Substitutions in a minibinder against a Thalassospira marina sugar acetyltransferase

Target sugar acetyltransferase sequence, possibly a single domain: MSSPNKYIFWGSAGHAKVLRDTLNVKDSQVIALFDNDKNKTSALKDVPIYYGWAGFRKWRQEYPLEDVSAAVAIGGTSGYDRVEIGLRFLDTGITTPTIVHDTASVSLSANINQGCHILAQTVISSDVILGEFTIVNNCGSVDHECTLGKGVHIAPGAVLCGCVTVGDYTMIGAGSVILPRLNIGEGAVVGAGSVVTRDVPDYTIVAGNPAKIIVRKK

Starting binder sequence, the first template: GEWFVSADDDVDDDLAQEIIREIQGDPSAEAPEEQLEAFIRMIEAFKALVEVEDDDDASDEERREAMERYKEAFREAMRARDRAQDEAEARR

This is the structural model for those sequences.
Amino acid sequence: MSSPNKYIFWGSAGHAKVLRDTLNVKDSQVIALFDNDKNKTSALKDVPIYYGWAGFRKWRQEYPLEDVSAAVAIGGTSGYDRVEIGLRFLDTGITTPTIVHDTASVSLSANINQGCHILAQTVISSDVILGEFTIVNNCGSVDHECTLGKGVHIAPGAVLCGCVTVGDYTMIGAGSVILPRLNIGEGAVVGAGSVVTRDVPDYTIVAGNPAKIIVRKK
Amino acid sequence: GEWFVSADDDVDDDLAQEIIREIQGDPSAEAPEEQLEAFIRMIEAFKALVEVEDDDDASDEERREAMERYKEAFREAMRARDRAQDEAEARR
């Protein structure tokens, strides 16, 4: 079985460096970067950067025969945008395979959809479901029977206990802990280092130990 | 304690900065102006959403519109946060 040899990335920041390193171990190369921000330079040495979808179309006109896969190297709290970009790559006929670091521990019973990034020293336990374009970042741990939506980001060192549900686009902040059987809503943000002991509503920011809602009506 | 934002509360750089510090887990973080402005707009959109949700006379369409405006402002705030982190990493 062979992996794709050539990738294009959307996103010229730190996540791109992490993904490139993961792909280098697999003998895959990144040949172009795309980003909406015209002030960014290429995060990857010797890899050209192009800007916006206009930049992508220009690149594709120059290189119409390149057989590539795409990765959306956008981390942080921008899961909605990561999914939208990923879907647009798919609409152009370019695949977005899931990338798994060799040191990740992934259960055979896990269901991991396309476009995910499962990074170094992570655990994806029994019967976990990951929606498309979800990131489980370095040292993240997703315990048994968790269900994560699309565009979720489990930031470095975060721990989800068993049977946790996480809605689309949510970021679980670095080093945070989500206690068992909790429901974390869509578009939520869990602050770094938090301990979440109760359900979190959609589009809600919580932080602290125990985590508390930061912006909420009296 | 819980954080409360009402229609009468002032939304300013200090409130936005405090929220950003909580998200990052860093009480010394200093957000750039673009990030503060985006967070202020998000909090203002949240206050507007709460007003609509508390209005028993609001239509289902008005409730959906207020929620969509809040979601958009939330996403803009998160984009600004991510840009600020990217710029900080690039300067290291």

None of these binders has been made or assayed; all structures and binding effects are predictions.

Mutant 1. Val5Pro, Arg75Ala and Glu89Leu are combined. Val5 packs against target Val215 and pairs its backbone with Arg216, Arg75 lies on target Tyr80 and hydrogen-bonds to Tyr203, and Glu89 grazes target Gly14. In silico, affinity declines sharply relative to the template. No reliable pose emerges. Proline lacks a backbone NH and alanine cannot reach the tyrosines, so either could be responsible.

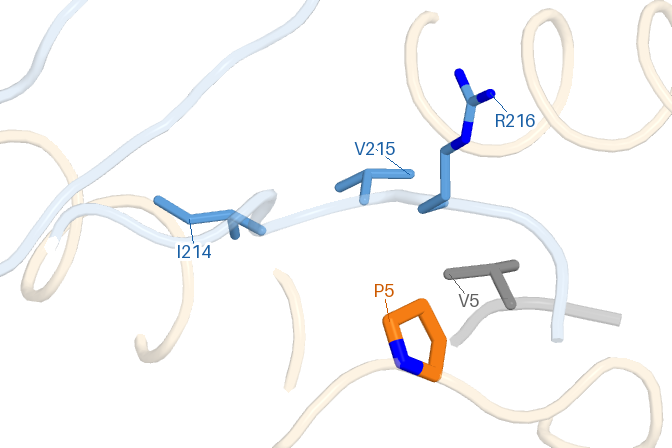
Val5Pro overlaid on the earlier pose near target Ile214, Val215 and Arg216, with the old side chain gray, the new orange and the target blue. The close-ups each come from a single predicted structure, whose polar contacts are dashed; the discussion ignores those that don't recur across predictions.

Mutant 2. The substitutions are Phe4Asp, Phe46Ile, Phe74Asp and Asp82Asn. On the target, Phe4 brushes Arg216, Phe46 rests on Val215 and Arg216, Phe74 covers Val189, Tyr203 and Ile205, and Asp82 hydrogen-bonds to Thr77 and Ser78. In predicted binding, this is a large step backward. The complex cannot be modelled confidently. Putting the charge of Asp74 on a hydrophobic patch is a likely cause, though it is not isolated.

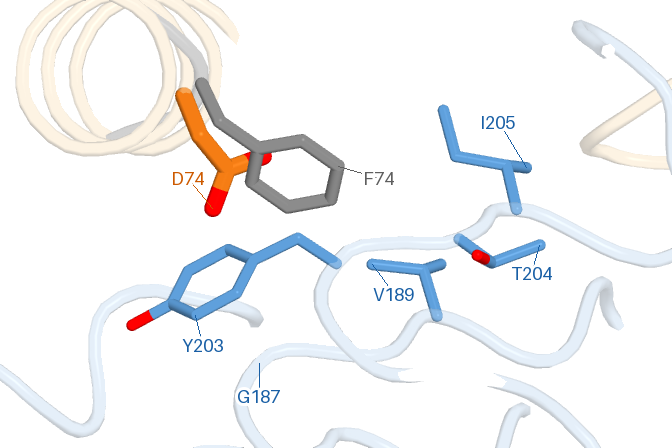
Phe74Asp overlaid on the earlier pose near target Val189, Tyr203 and Ile205.

Mutant 3. Lys71Ile, Arg79Met and Arg81Ala alter helix 3, where Lys71 leans on target Tyr203, Arg79 forms a salt bridge with target Asp81, and Arg81 meets target Thr77. The computed result is weaker binding. Ile71 still reaches Tyr203, but Met79 only skims Ser78 and Asp81, and Ala81 loses contact. Binder Val5 and Glu22 also slip off Val215 and Ile214. The missing salt bridge plausibly contributes.

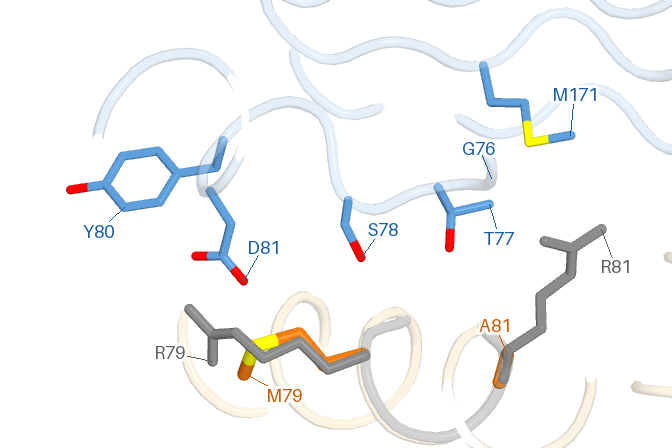
Arg79Met and Arg81Ala beside target Thr77, Ser78 and Asp81.

Mutant 4. Phe4Leu, Ile19Leu, Phe46Ala and Glu89Leu come together. Ile19 sits on target Ile214 and Val215, and Phe46 on Val215 and Arg216, while Phe4 and Glu89 make only glancing contacts. For this binder, the set is predicted to hinder binding. Leu19 shifts to target Ile205 and Ile214, Leu4 brushes the Ile213 to Arg216 stretch, and Ala46 and Leu89 touch nothing steadily. Uncovering Val215 probably costs hydrophobic packing.

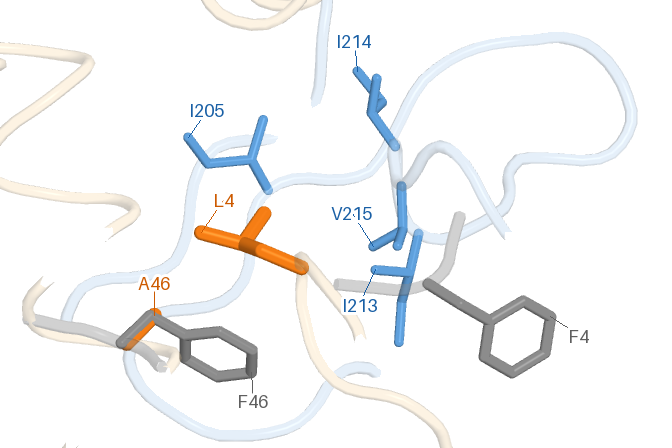
Phe4Leu and Phe46Ala near target Ile213, Ile214 and Val215, with the old binder overlaid on the new pose.

Mutant 5. Gly1Gln changes the free terminus, while Phe46Trp and Phe74Tyr enlarge the rings on target Val215 and Arg216 and on the Val189, Tyr203 and Ile205 patch. In silico, affinity is on par with the template, which is retained. Trp46 extends to target Lys217. Tyr74 hydrogen-bonds to the Gly187 backbone and leaves Val189 to binder Met78, while binder Val5 comes off Val215. Both sites appear to tolerate larger aromatics.

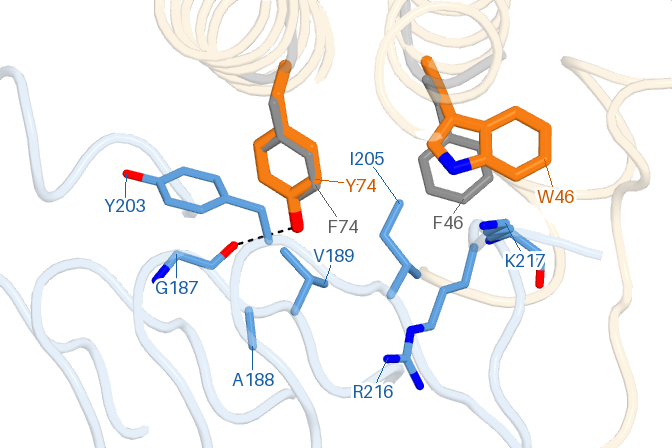
Phe74Tyr and Phe46Trp with target Gly187, Tyr203, Ile205, Arg216 and Lys217.

Mutant 6. Gly25Tyr replaces a loop residue that just reaches target Ala192. In modelled binding, it is an improvement and becomes the template. Tyr25 has no lasting target contact, binder Ile23 loses its backbone hydrogen bond to Ala192, and binder Met42 leaves Ile205. The contacts do not explain the gain.

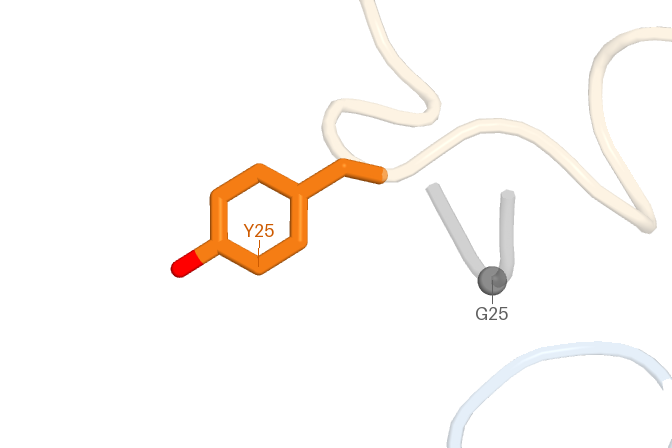
Gly25Tyr, with the old binder overlaid on the new pose and no target residue close enough to draw.

Mutant 7. The substitutions are Glu2Asp, Glu22Asp, Arg79Asp and Arg81Lys. In the template, Glu2 meets target Arg216, Glu22 lies on Ile214, Arg79 pairs with Asp81, and Arg81 rests on Thr77. Computed binding is much weaker, with no dependable pose. Asp79 would face target Asp81 with a like charge, making repulsion the leading suspect.

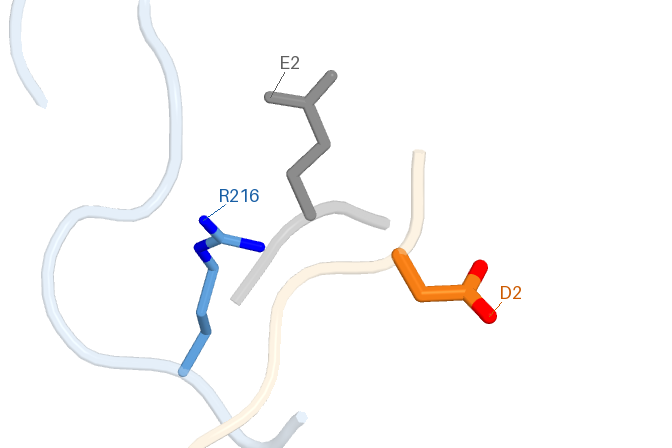
Glu2Asp overlaid on the earlier pose beside target Arg216.

Mutant 8. Arg81Tyr alone changes a side chain lying against target Thr77. For this binder, it is expected to hinder binding. Tyr81 keeps that contact, but binder Ile23 comes away from target Ile205. The local contacts offer no clear reason for the loss.

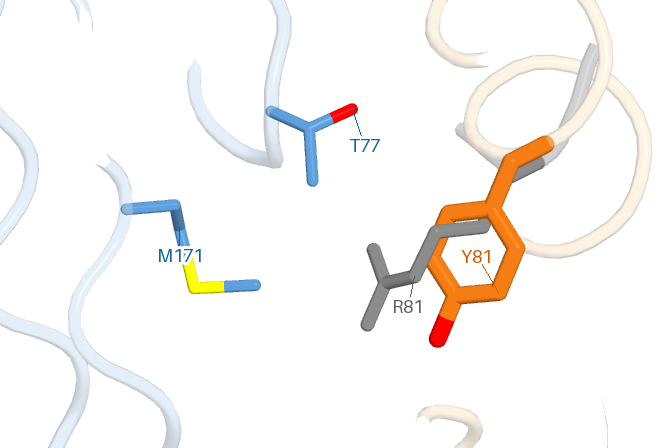
Arg81Tyr beside target Thr77 and Met171.

Mutant 9. Trp3Gln, Asp13Lys, Gln24Ala and Val50Asn are combined. Trp3 now lies along target Arg216, Lys217 and Lys218, Val50 touches Lys217, and Asp13 and Gln24 have no steady partner. In silico, affinity improves, and this mutant becomes the template. Gln3 grazes Ile214, Ala24 grazes Ala192, and Asn50 stays on Lys217. Backbone hydrogen bonds form from binder Val5, Ala7 and Ile23 to target Ile214, Arg216 and Ala192, respectively. They may underlie the gain, which no single substitution can claim.

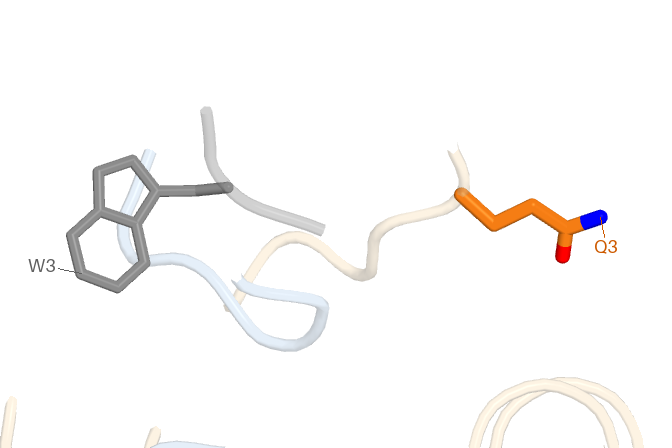
Trp3Gln, with the old binder overlaid on the new pose and no target residue close enough to draw.

Mutant 10. Tyr25Gly, Arg81Tyr and Asp82Asn come together. Tyr25 has settled on target Ala192, Arg81 meets Thr77, and Asp82 packs on Gly76 and Thr77 while hydrogen-bonding to Thr77 and Ser78. In predicted binding, the set is an improvement and is carried forward. Asn82, whose amide both donates and accepts hydrogen bonds, engages Ser78 and the backbone of Gly75 and Thr77. Tyr81 stays on Thr77, and Gly25 brushes Ala192. Binder Ile19, Glu22 and Ile23 gain packing on Ile205, Ala207 and Val189, respectively, though Phe4 and Val5 lose their hold. Because Tyr81 and Gly25 each fared worse in single comparisons, Asn82 is a plausible contributor, but the effects may depend on context.

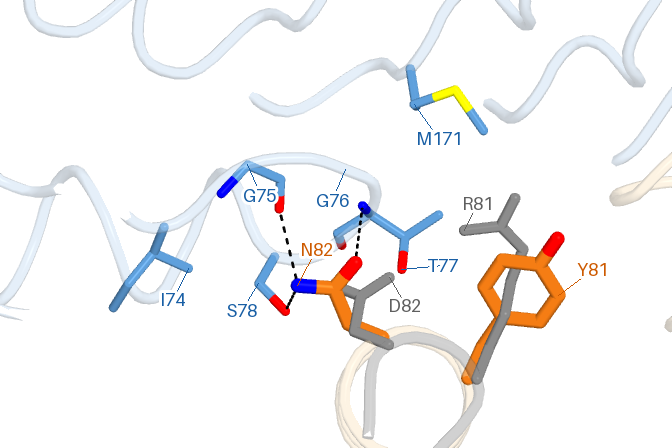
Asp82Asn and Arg81Tyr against the target loop from Ile74 to Ser78.

Mutant 11. Glu51Asp shortens a helix 2 residue with no steady target contact. Computed binding is essentially unaltered, and the template stands. Asp51 keeps the charge and also stays clear of the target, which probably explains the indifference.

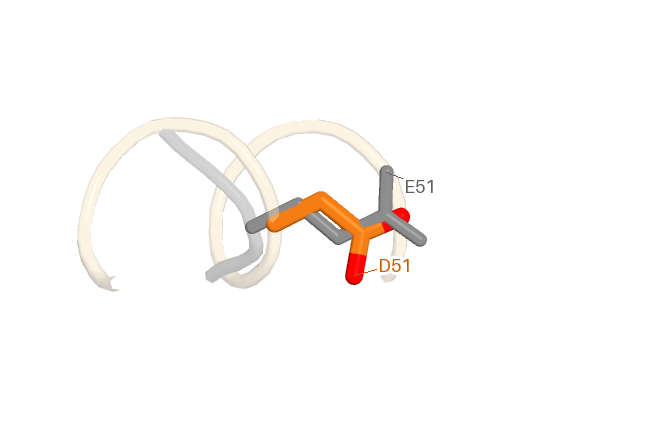
Glu51Asp, with no target residue close enough to draw.

Mutant 12. The substitutions are Glu22Gln, Lys71Glu, Arg75Pro and Glu89Trp. On the target, Glu22 covers Ala207 and Ile214, Lys71 touches Tyr203, Arg75 engages Tyr80 and Tyr203, and Glu89 skims Gly14. For this binder, the set is predicted to hinder binding severely. Gln22 and Glu71 keep their partners, and Trp89 gains target Ala13, Gly14, Lys17 and Ala43. However, Pro75 loses both tyrosines and probably distorts helix 3, while binder Glu87 approaches the like-charged target Asp37.

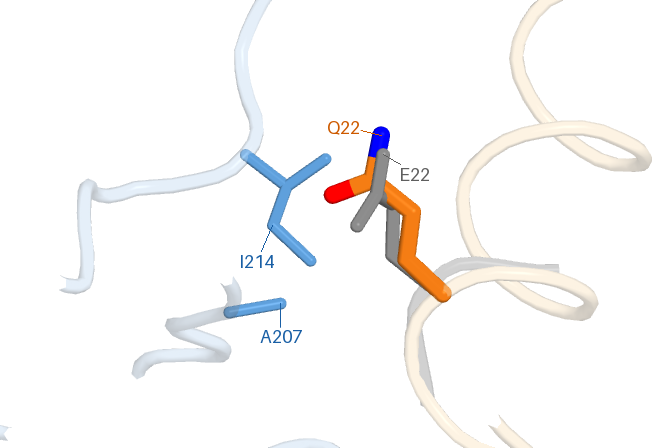
Glu22Gln beside target Ala207 and Ile214.

Mutant 13. Leu49Tyr changes a helix 2 residue that makes no lasting target contact. In silico, affinity is level with the template, which is kept. Tyr49 finds no partner either, so the ring seems to add nothing to the interface.

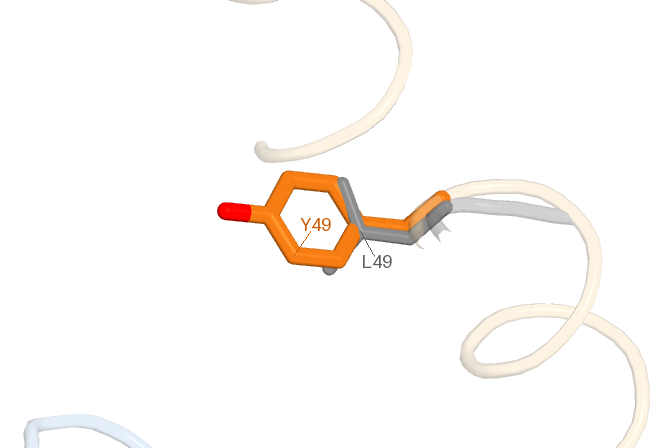
Leu49Tyr, with no target residue close enough to draw.

Mutant 14. Tyr70Leu replaces a residue that packs against target Tyr203 and hydrogen-bonds to its backbone. In modelled binding, it is a step backward. Leu70 only grazes Tyr203. Lacking both ring and hydroxyl, it probably can neither fill the space nor supply the hydrogen bond.

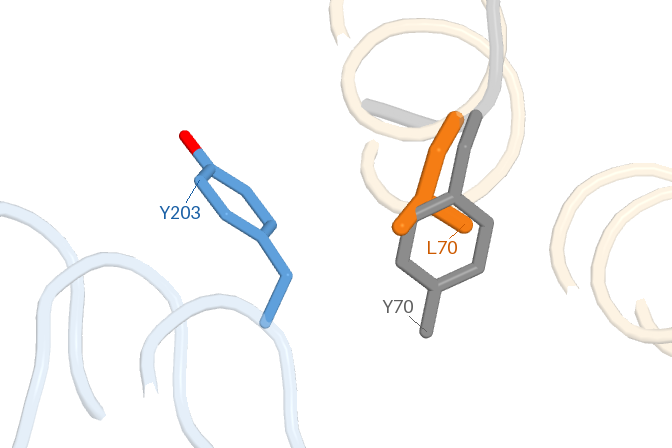
Tyr70Leu beside target Tyr203.

Mutant 15. Asp54Phe, Tyr70Arg, Phe74Thr and Asp86Asn are combined. Asp54 brushes target Lys217, Tyr70 and Phe74 hold the surface around Tyr203, and Asp86 touches Ala13 and forms a salt bridge with Lys40. Computed binding is far weaker, and no trustworthy pose results. Losing both rings is a likely cause, perhaps compounded by neutralizing the partner of Lys40.

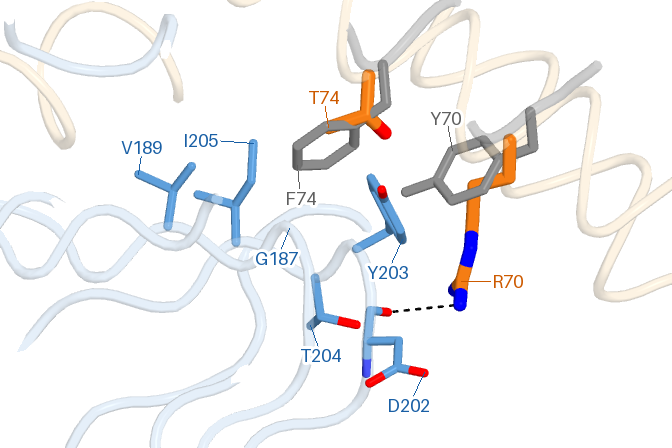
Phe74Thr and Tyr70Arg near target Val189, Tyr203 and Ile205.

Mutant 16. Glu2Asp, Phe4Gly and Ala90Glu change terminal residues that have no steady target contact in this template. For this binder, the set is predicted to be binding-neutral and is not adopted. Asp2 and Gly4 remain free, and Glu90 only skims target Ser12 and Lys40, apparently too lightly to matter.

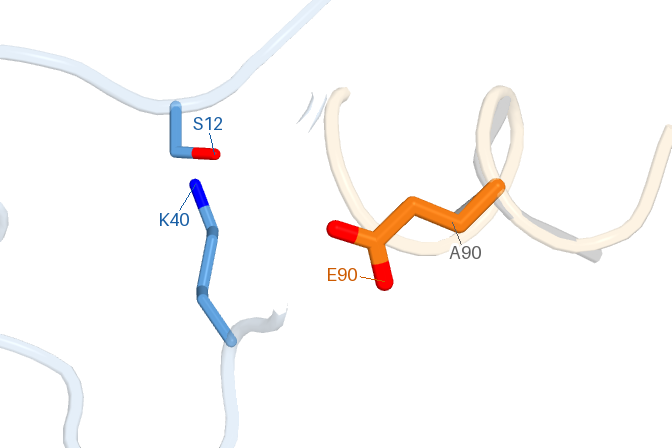
Ala90Glu near target Ser12 and Lys40.

The best design is mutant 10, predicted to bind far better than the start, with a confidently modelled interface. It carries Trp3Gln, Asp13Lys, Gln24Ala, Val50Asn, Arg81Tyr and Asp82Asn, with position 25 back at glycine.

Final binder sequence: GEQFVSADDDVDKDLAQEIIREIAGDPSAEAPEEQLEAFIRMIEAFKALNEVEDDDDASDEERREAMERYKEAFREAMRAYNRAQDEAEARR

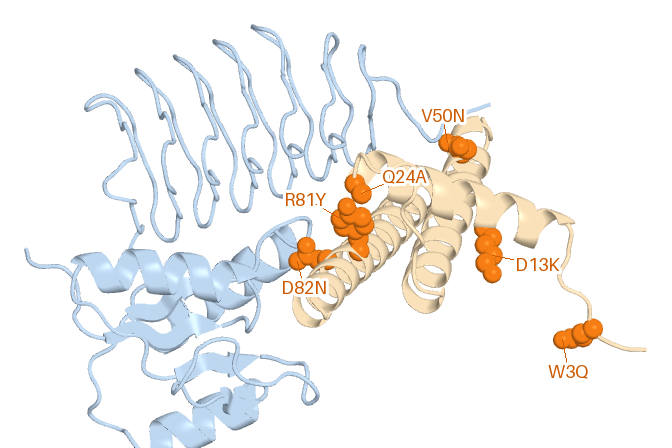
The final complex, with the target pale blue, the binder pale orange and side chains that differ from the start as orange spheres.

The predictions favor hydrophobic cover over target Val189, Tyr203, Ile205 and Val215. Binder Ile19, Ile23 and Met42 supply aliphatic packing, and positions 46 and 74 suit aromatic rings. Tyr70, which offers target Tyr203 both a ring and a hydrogen bond, is the interface contact best supported by a single substitution.

Around this core, the favored design sets Arg75 against target Tyr80 and Tyr203, Arg79 against Asp81, and Asp86 against Lys40. Met78 and Asn82 hydrogen-bond to the target loop from Gly75 to Ser78, with Tyr81 resting alongside. Binder positions 2, 4, 49, 51 and 90 tolerate the changes tried on this design.

The predictions argue against leucine at 70 and, on the less certain evidence of combined substitutions, against small or charged residues at 74, alanine at 46, proline or alanine at 75, and any loss or reversal of the positive charge at 79.